# Editing a minibinder against a Flavobacteriaceae monooxygenase

The starting design was a 72-residue minibinder that set a strand and a helix against an antibiotic biosynthesis monooxygenase from Flavobacteriaceae. All structures and binding outcomes described here were computed, not measured in an assay.

Target sequence: MIQTQPGIELTVEFTLKPNVLKAFEAILLPHLERVAAEETCITLIANRDPQNETRYMLYERWENQEEFTTVQMKRSYRIPYEEQIKPFEAAPRKVSIWKATFVQTK

Starting design: QEKIKTLDSMEFLYQKDDDDGSGTLVFTLNYTDLNGNSKTVKFTKEVDDDDDDDDIVDFLVRAFAYVFDLMQ

Modelled complex:
């Protein structure tokens, strides 16, 4: 697929407190279902580190960078999510911005 | 057009001061400009009012908008 508008690819890395993975996922996963329903969300993958339960990573692809910032991040359903997720984090959440150089999907 | 050479780190932290829900939102951006100089940008926002929870979202939006302006 070739992007005709500036899209965005990003990773979000969480560092969790010990022994909170189930509680964290109970908040995160229903929220991700809401996010994945957005028309402009191309890809949304949640990942555990199989060797370290305190590391969690999201990979996200969105159709349009400006719409992501001005519409998607302002979705009111993000407010309770951000409040509920804050107590689980032991270190700063790291966000990295990427550019896709090859994409294959079925 | 990009105004940065590299985006080195982009981090969000909530620093909770007490169990009563007060705290500080912290955004830290480290980048290398086109001249090769290292730059740090830091935004903070104190949050302690449970009636204004959109401050977290507005804070995140401000941070991403700042980064995207540097990259465009």
């Amino acid at each position: 697929m070739i992007q005709t508008q500036p899209g965005i690819e990003l990773t979000v890395e969480f560092t969790l407190k010990p022994n909170v993975l189930k509680a964290f996922e109970a908040i995160l996963l229903p929220h991700l279902e809401r996010v994945a329903a957005e028309e402009t969300c191309i890809t949304l993958i949640a990942n555990r580190d199989p060797q370290n339960e305190t590391r969690y990573m999201l990979y996200e692809r969105w159709e349009n960078q400006e719409e992501f910032t001005t519409v998607q991040m302002k979705r009111s359903y993000r407010i309770p999510y951000e409040e509920q997720i804050k107590p689980f984090e032991a270190a700063p959440r790291k966000v990295s911005i990427w550019k896709a150089t090859f994409v294959q999907t079925k | 057009q990009e105004k940065i050479k590299t985006l080195d780190s982009m981090e969000f932290l909530y620093q909770k001061d007490d169990d009563d829900g007060s705290g500080t939102l912290v955004f830290t951006l480290n980048y290398t400009d086109l001249n090769g100089n290292s730059k740090t940008v830091k935004f903070t926002k104190e949050v302690d009012d449970d009636d204004d929870d959109d401050d977290i979202v507005d804070f995140l939006v401000r941070a991403f908008a700042y980064v995207f302006d540097l990259m465009q």

The binder's first strand paired with a target strand through backbone hydrogen bonds, from Met10 to target Val95 and from Phe12 to target Arg93. The binder's helix began beside the target's charged Glu82, Glu83 and Lys86, and ended on a largely hydrophobic surface that included target Ile8, Met73 and Ile97. Each mutant was made from, and compared with, the best design up to that point, called the working design. Edited positions always belong to the binder.

1. F64L replaced a helix phenylalanine that rested against target Phe68, Met73 and Val95. Predicted binding was worse than for the working design. Leu64 could not be placed reliably, but leucine probably filled this hydrophobic site less completely than the broad aromatic ring had.

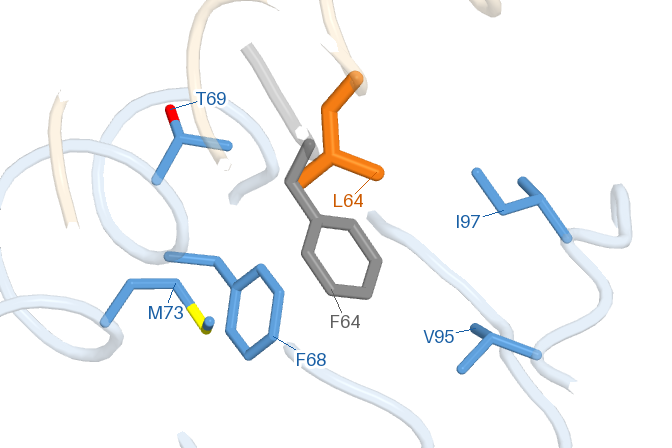
F64L beside target Phe68, Thr69, Met73, Val95 and Ile97, with the old side chain gray, the new one orange and target residues blue. Dashes in these pictures mark polar contacts in a single prediction; the text goes by what most predictions agree on, which may be fewer bonds.

2. Y14R changed a strand tyrosine that lay against target Lys86. By the model's reckoning, this mutant was a far weaker binder than the working design. No dependable bound arrangement emerged. An aromatic ring can lie comfortably along a lysine side chain, whereas arginine probably brought a repelling positive charge.

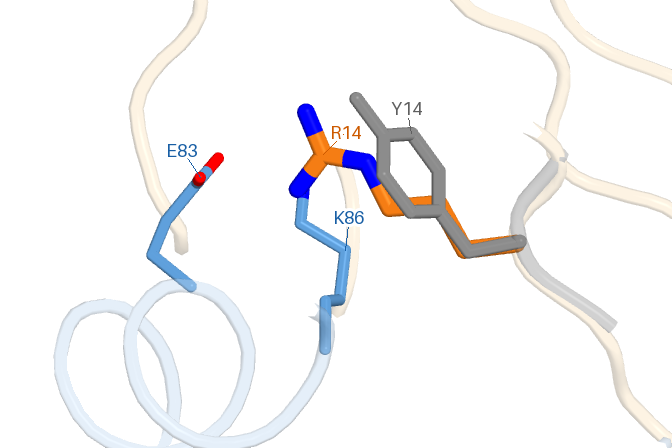
Y14R overlaid on the earlier design's pose, with target Glu83 and Lys86.

3. D53G removed an aspartate near the start of the helix, which touched target Ile79 and Glu83 and held its negative charge close to that glutamate. The predicted grip on the target tightened greatly, and the mutant became the working design. The Gly53 backbone formed a hydrogen bond to Glu83, while binder Ile56 lost contact with it. Binder Asp52 gained a salt bridge to target Lys86, although both it and binder Asp51 now lay near the like charge of Glu83. Removing the side chain probably relieved a local repulsion and let the glutamate reach the backbone.

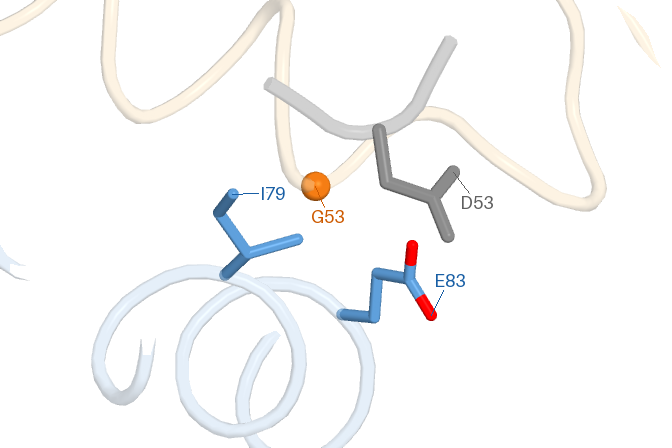
D53G with target Ile79 and Glu83.

4. M10F, F64E and A65M were made together. Met10 paired with target Val95 and touched both it and Ile97, Phe64 sat against target Phe68, Met73 and Val95, and Ala65 grazed target Thr69. Grafting these edits onto the working design greatly loosened its predicted grip. The new contacts were uncertain. Burying glutamate among hydrophobic residues was a likely cost, though its effect was not isolated.

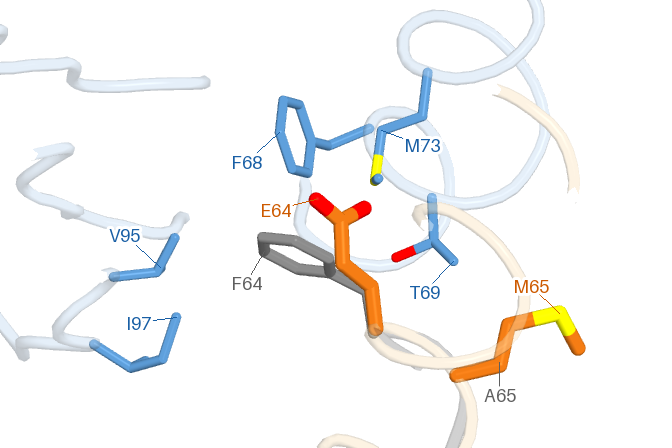
F64E and A65M overlaid on the earlier design's pose, with target Phe68, Thr69, Met73, Val95 and Ile97.

5. M10S, E11G and F68H altered both strand and helix. Met10 had touched target Val95 and Ile97, Glu11 target Pro92 and Lys94, and binder Phe68 target Ile8, Gln65 and Thr69. With these edits, the target was expected to be held far more weakly. The model settled on no reliable placement. Lost hydrophobic packing and a strand made more flexible by glycine could both have contributed.

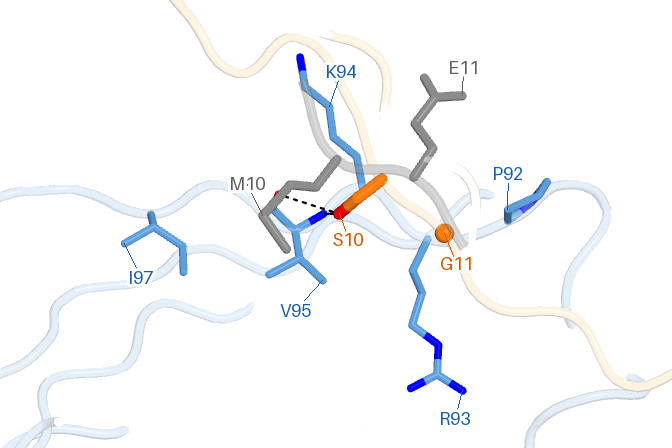
M10S and E11G with target Pro92, Arg93, Lys94, Val95 and Ile97.

6. R62D reversed the charge of a helix residue that made no lasting contact with the target. Predicted affinity stayed about level, and the edit was not kept. Asp62 likewise formed no persistent contact, which suggested that charge here mattered little to the interface.

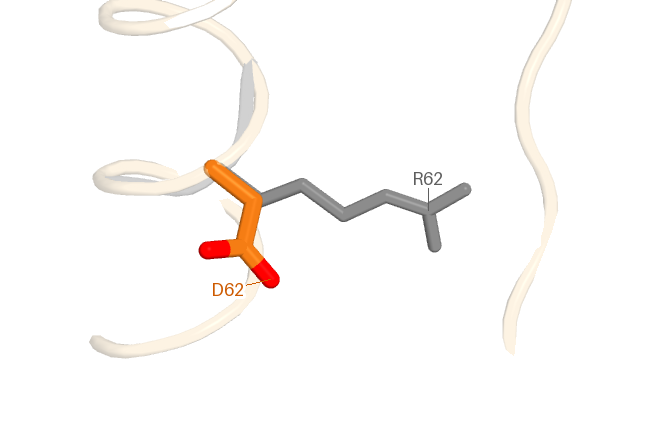
R62D, with no target residue near enough to draw.

7. M10F, E11S and F68W changed the methionine on target Val95 and Ile97, the glutamate on target Pro92 and Lys94, and the phenylalanine on target Ile8, Gln65 and Thr69. Against the working design, computed binding was far worse. Phe10 kept the methionine's contacts, and Trp68 kept the phenylalanine's while reaching target Ile97 and hydrogen bonding to Thr69. Ser11 only brushed target Pro92, Arg93 and Lys94, though binder Ser9 now met Lys94. Thinner packing at position 11 may have mattered, but the contacts did not explain so large a loss.

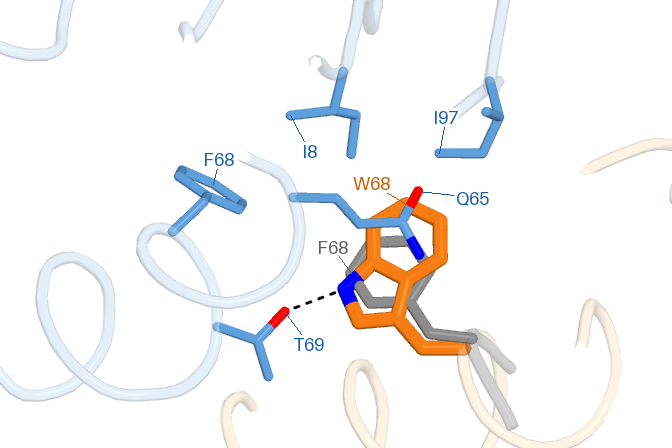
F68W with target Ile8, Gln65, Phe68, Thr69 and Ile97.

8. L13F enlarged a strand residue that touched target Pro92. The model judged this mutant about as good a binder as the working design, and Leu13 stayed. Phe13 spread across target Ala90, Ala91 and Pro92, but the added surface apparently contributed little.

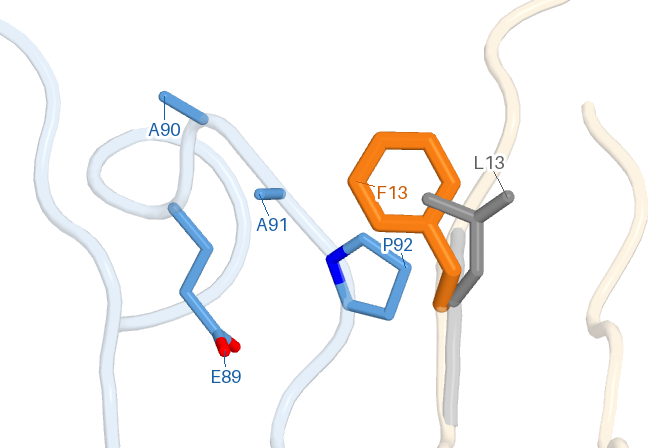
L13F with target Glu89, Ala90, Ala91 and Pro92.

9. G53W, V57L and V61Q ran along the helix. Gly53 had bonded to target Glu83 through its backbone, Val57 had touched target Arg78 and Ile79, and Val61 target Met73 and Lys74. The modelled grip loosened sharply, and the complex could not be drawn with confidence. Tryptophan may have crowded the close approach that glycine allowed, although either valine edit could have shared the cost.

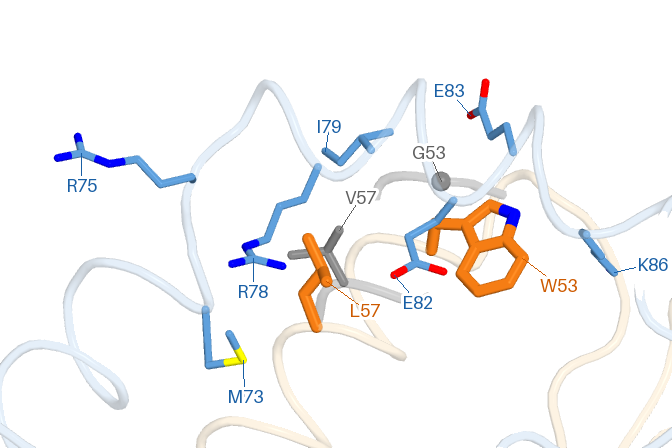
V57L and G53W with target Met73, Arg75, Arg78, Ile79, Glu82, Glu83 and Lys86.

10. F12Q replaced a strand residue whose backbone paired with target Arg93 and which also leaned on target Val95. Introducing it into the working design greatly weakened predicted binding, leaving no trustworthy position for Gln12. Glutamine can make the same backbone bonds, so the loss probably reflected the ring's hydrophobic packing, against the target or within the binder.

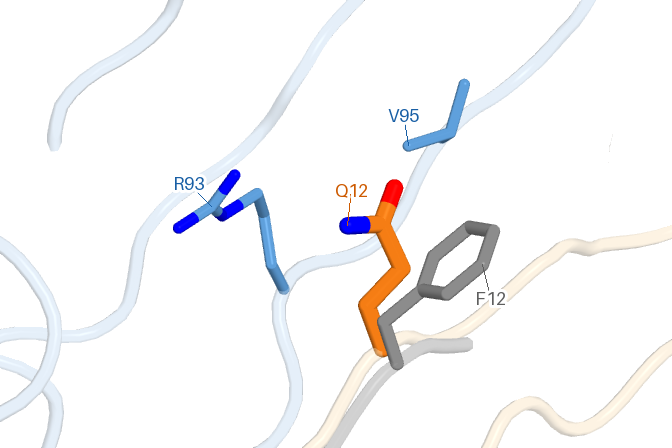
F12Q with target Arg93 and Val95.

11. D50E lengthened an acidic loop residue that only skimmed target Glu83. The target was predicted to be held about equally tightly, and Asp50 remained. Glu50 had no consistent target contact, so this charge-preserving edit was probably too peripheral to matter.

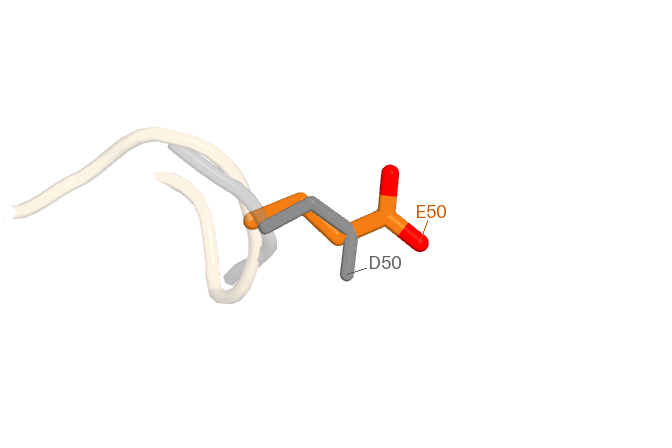
D50E, with no target residue within drawing distance.

12. F12M, I56S and A65K changed the phenylalanine at target Arg93 and Val95, an isoleucine against target Glu82, and the alanine just touching target Thr69. Predicted affinity fell steeply. None of the new side chains could be located with confidence. The result agreed with a need for the ring at position 12, but the helix edits might also have caused it.

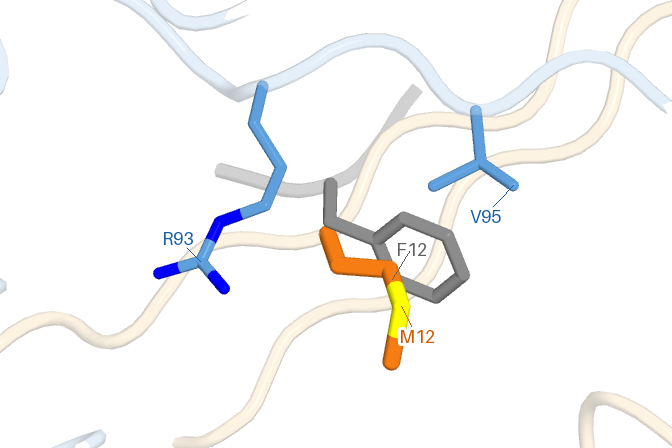
F12M with target Arg93 and Val95.

13. M10F, L13W and I56N replaced the methionine on target Val95 and Ile97, the leucine on target Pro92 and the isoleucine on target Glu82. Computed binding came out worse than the working design's. Phe10 preserved the earlier contacts, Trp13 covered target Glu89 through Pro92, and Asn56 hydrogen bonded to target Glu83. Binder Asp51 no longer lay close to Glu83, but binder Leu7 lost target Ile97 and binder Asp54 lost target Ile79. The lost packing, including that of Ile56, may have outweighed the gains.

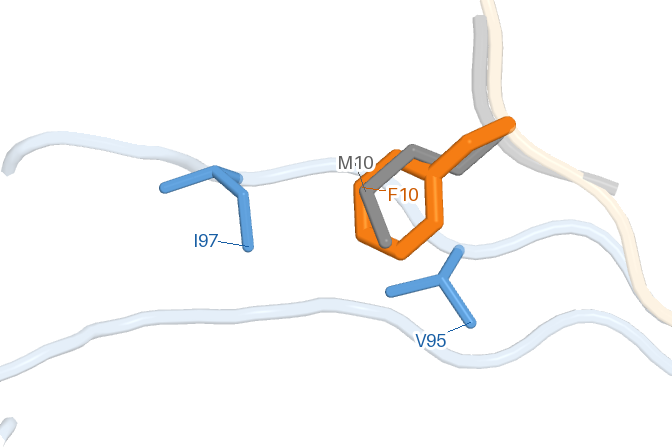
M10F with target Val95 and Ile97.

14. D51N, D52S and L60Q faced the target's charged patch. Both aspartates lay near target Glu83, Asp52 formed a salt bridge with target Lys86, and Leu60 rested on target Glu82. By the model's estimate, the mutant was a stronger binder, and it became the working design. Asn51 only grazed Glu83, while Ser52 hydrogen bonded to Glu83 and Lys86 and also engaged Glu83 through its backbone. Gln60 hydrogen bonded to Glu82, and binder Asp49 took up a salt bridge with Lys86. Trading repulsion for neutral hydrogen bonding probably helped, although no single edit could be credited.

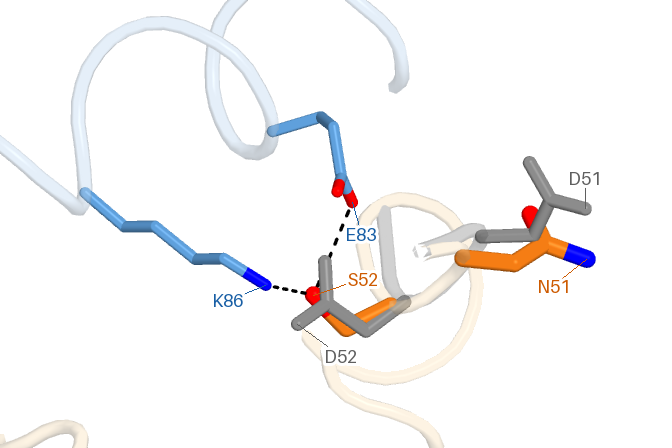
D52S and D51N with target Glu83 and Lys86.

15. F12Y, S52E and F68L changed the phenylalanine at target Arg93 and Val95, the serine bonded to target Glu83 and Lys86, and the phenylalanine on target Ile8, Gln65 and Thr69. The predicted grip slackened greatly. Tyr12 retained the old contacts, but Glu52 scarcely reached Glu83 and Leu68 lost Ile8. Binder Asp49 lost its salt bridge and backbone hydrogen bond to Lys86, and binder Phe64 exchanged target Val95 for Ile8 and Ile97. Renewed negative charge near Glu83 and a smaller side chain at binder position 68 were both plausible causes.

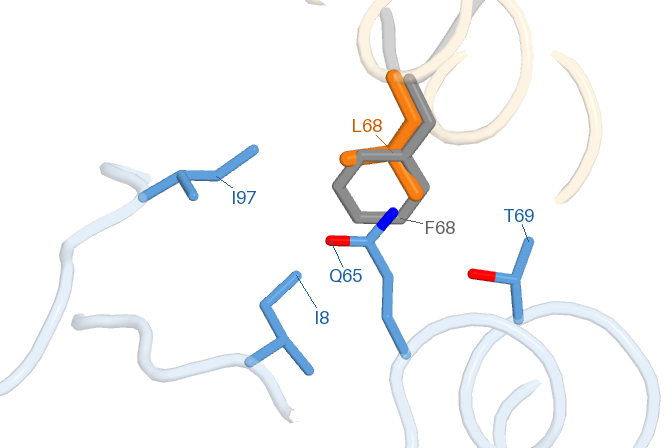
F68L with target Ile8, Gln65, Thr69 and Ile97.

16. V61A trimmed a helix valine that touched target Met73 and Lys74. Adding it to the working design left the predicted grip essentially unchanged, and Val61 was retained. Ala61 touched only Lys74, binder Gln60 lost its hydrogen bond to target Glu82, and binder Val57 gained contact with that glutamate. The lost contacts were probably either minor or offset by the new one.

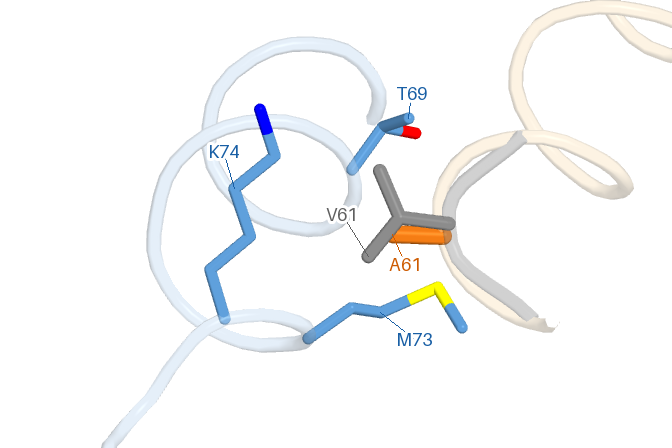
V61A with target Thr69, Met73 and Lys74.

The best design overall was mutant 14, which carried D51N, D52S, D53G and L60Q. It was predicted to bind far better than the starting design, and its interface was modelled with confidence.

Final design: QEKIKTLDSMEFLYQKDDDDGSGTLVFTLNYTDLNGNSKTVKFTKEVDDDNSGDDIVDFQVRAFAYVFDLMQ

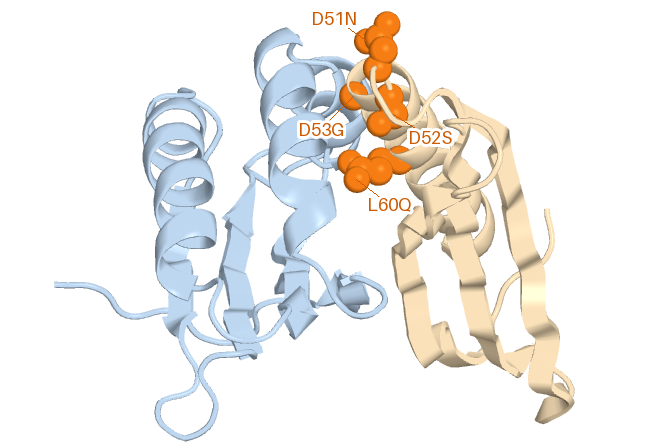
The whole final complex, with the target pale blue, the binder pale orange and side chains that differ from the start as orange spheres.

The predictions favored a binder that paired its strand with target Arg93 and Val95, through Met10 and Phe12, and kept its aromatic packing. Single edits supported rings at binder Phe12 over target Val95, Tyr14 along target Lys86, and Phe64 among target Leu10, Phe68, Met73 and Val95. Binder Met10, Glu11, Ile56, Val57 and Phe68 also seemed worth keeping, although they were changed only in combinations. Binder positions 13, 50, 61 and 62 tolerated the single edits tried, without gain.

Opposite target Glu82 and Glu83, the predictions favored glycine at binder position 53 and, as a group, neutral polar side chains at 51, 52 and 60, with binder Asp49 meeting target Lys86. They argued against acidic or bulky residues pressed toward Glu83, a positive charge beside Lys86, and smaller or polar replacements for the interface rings.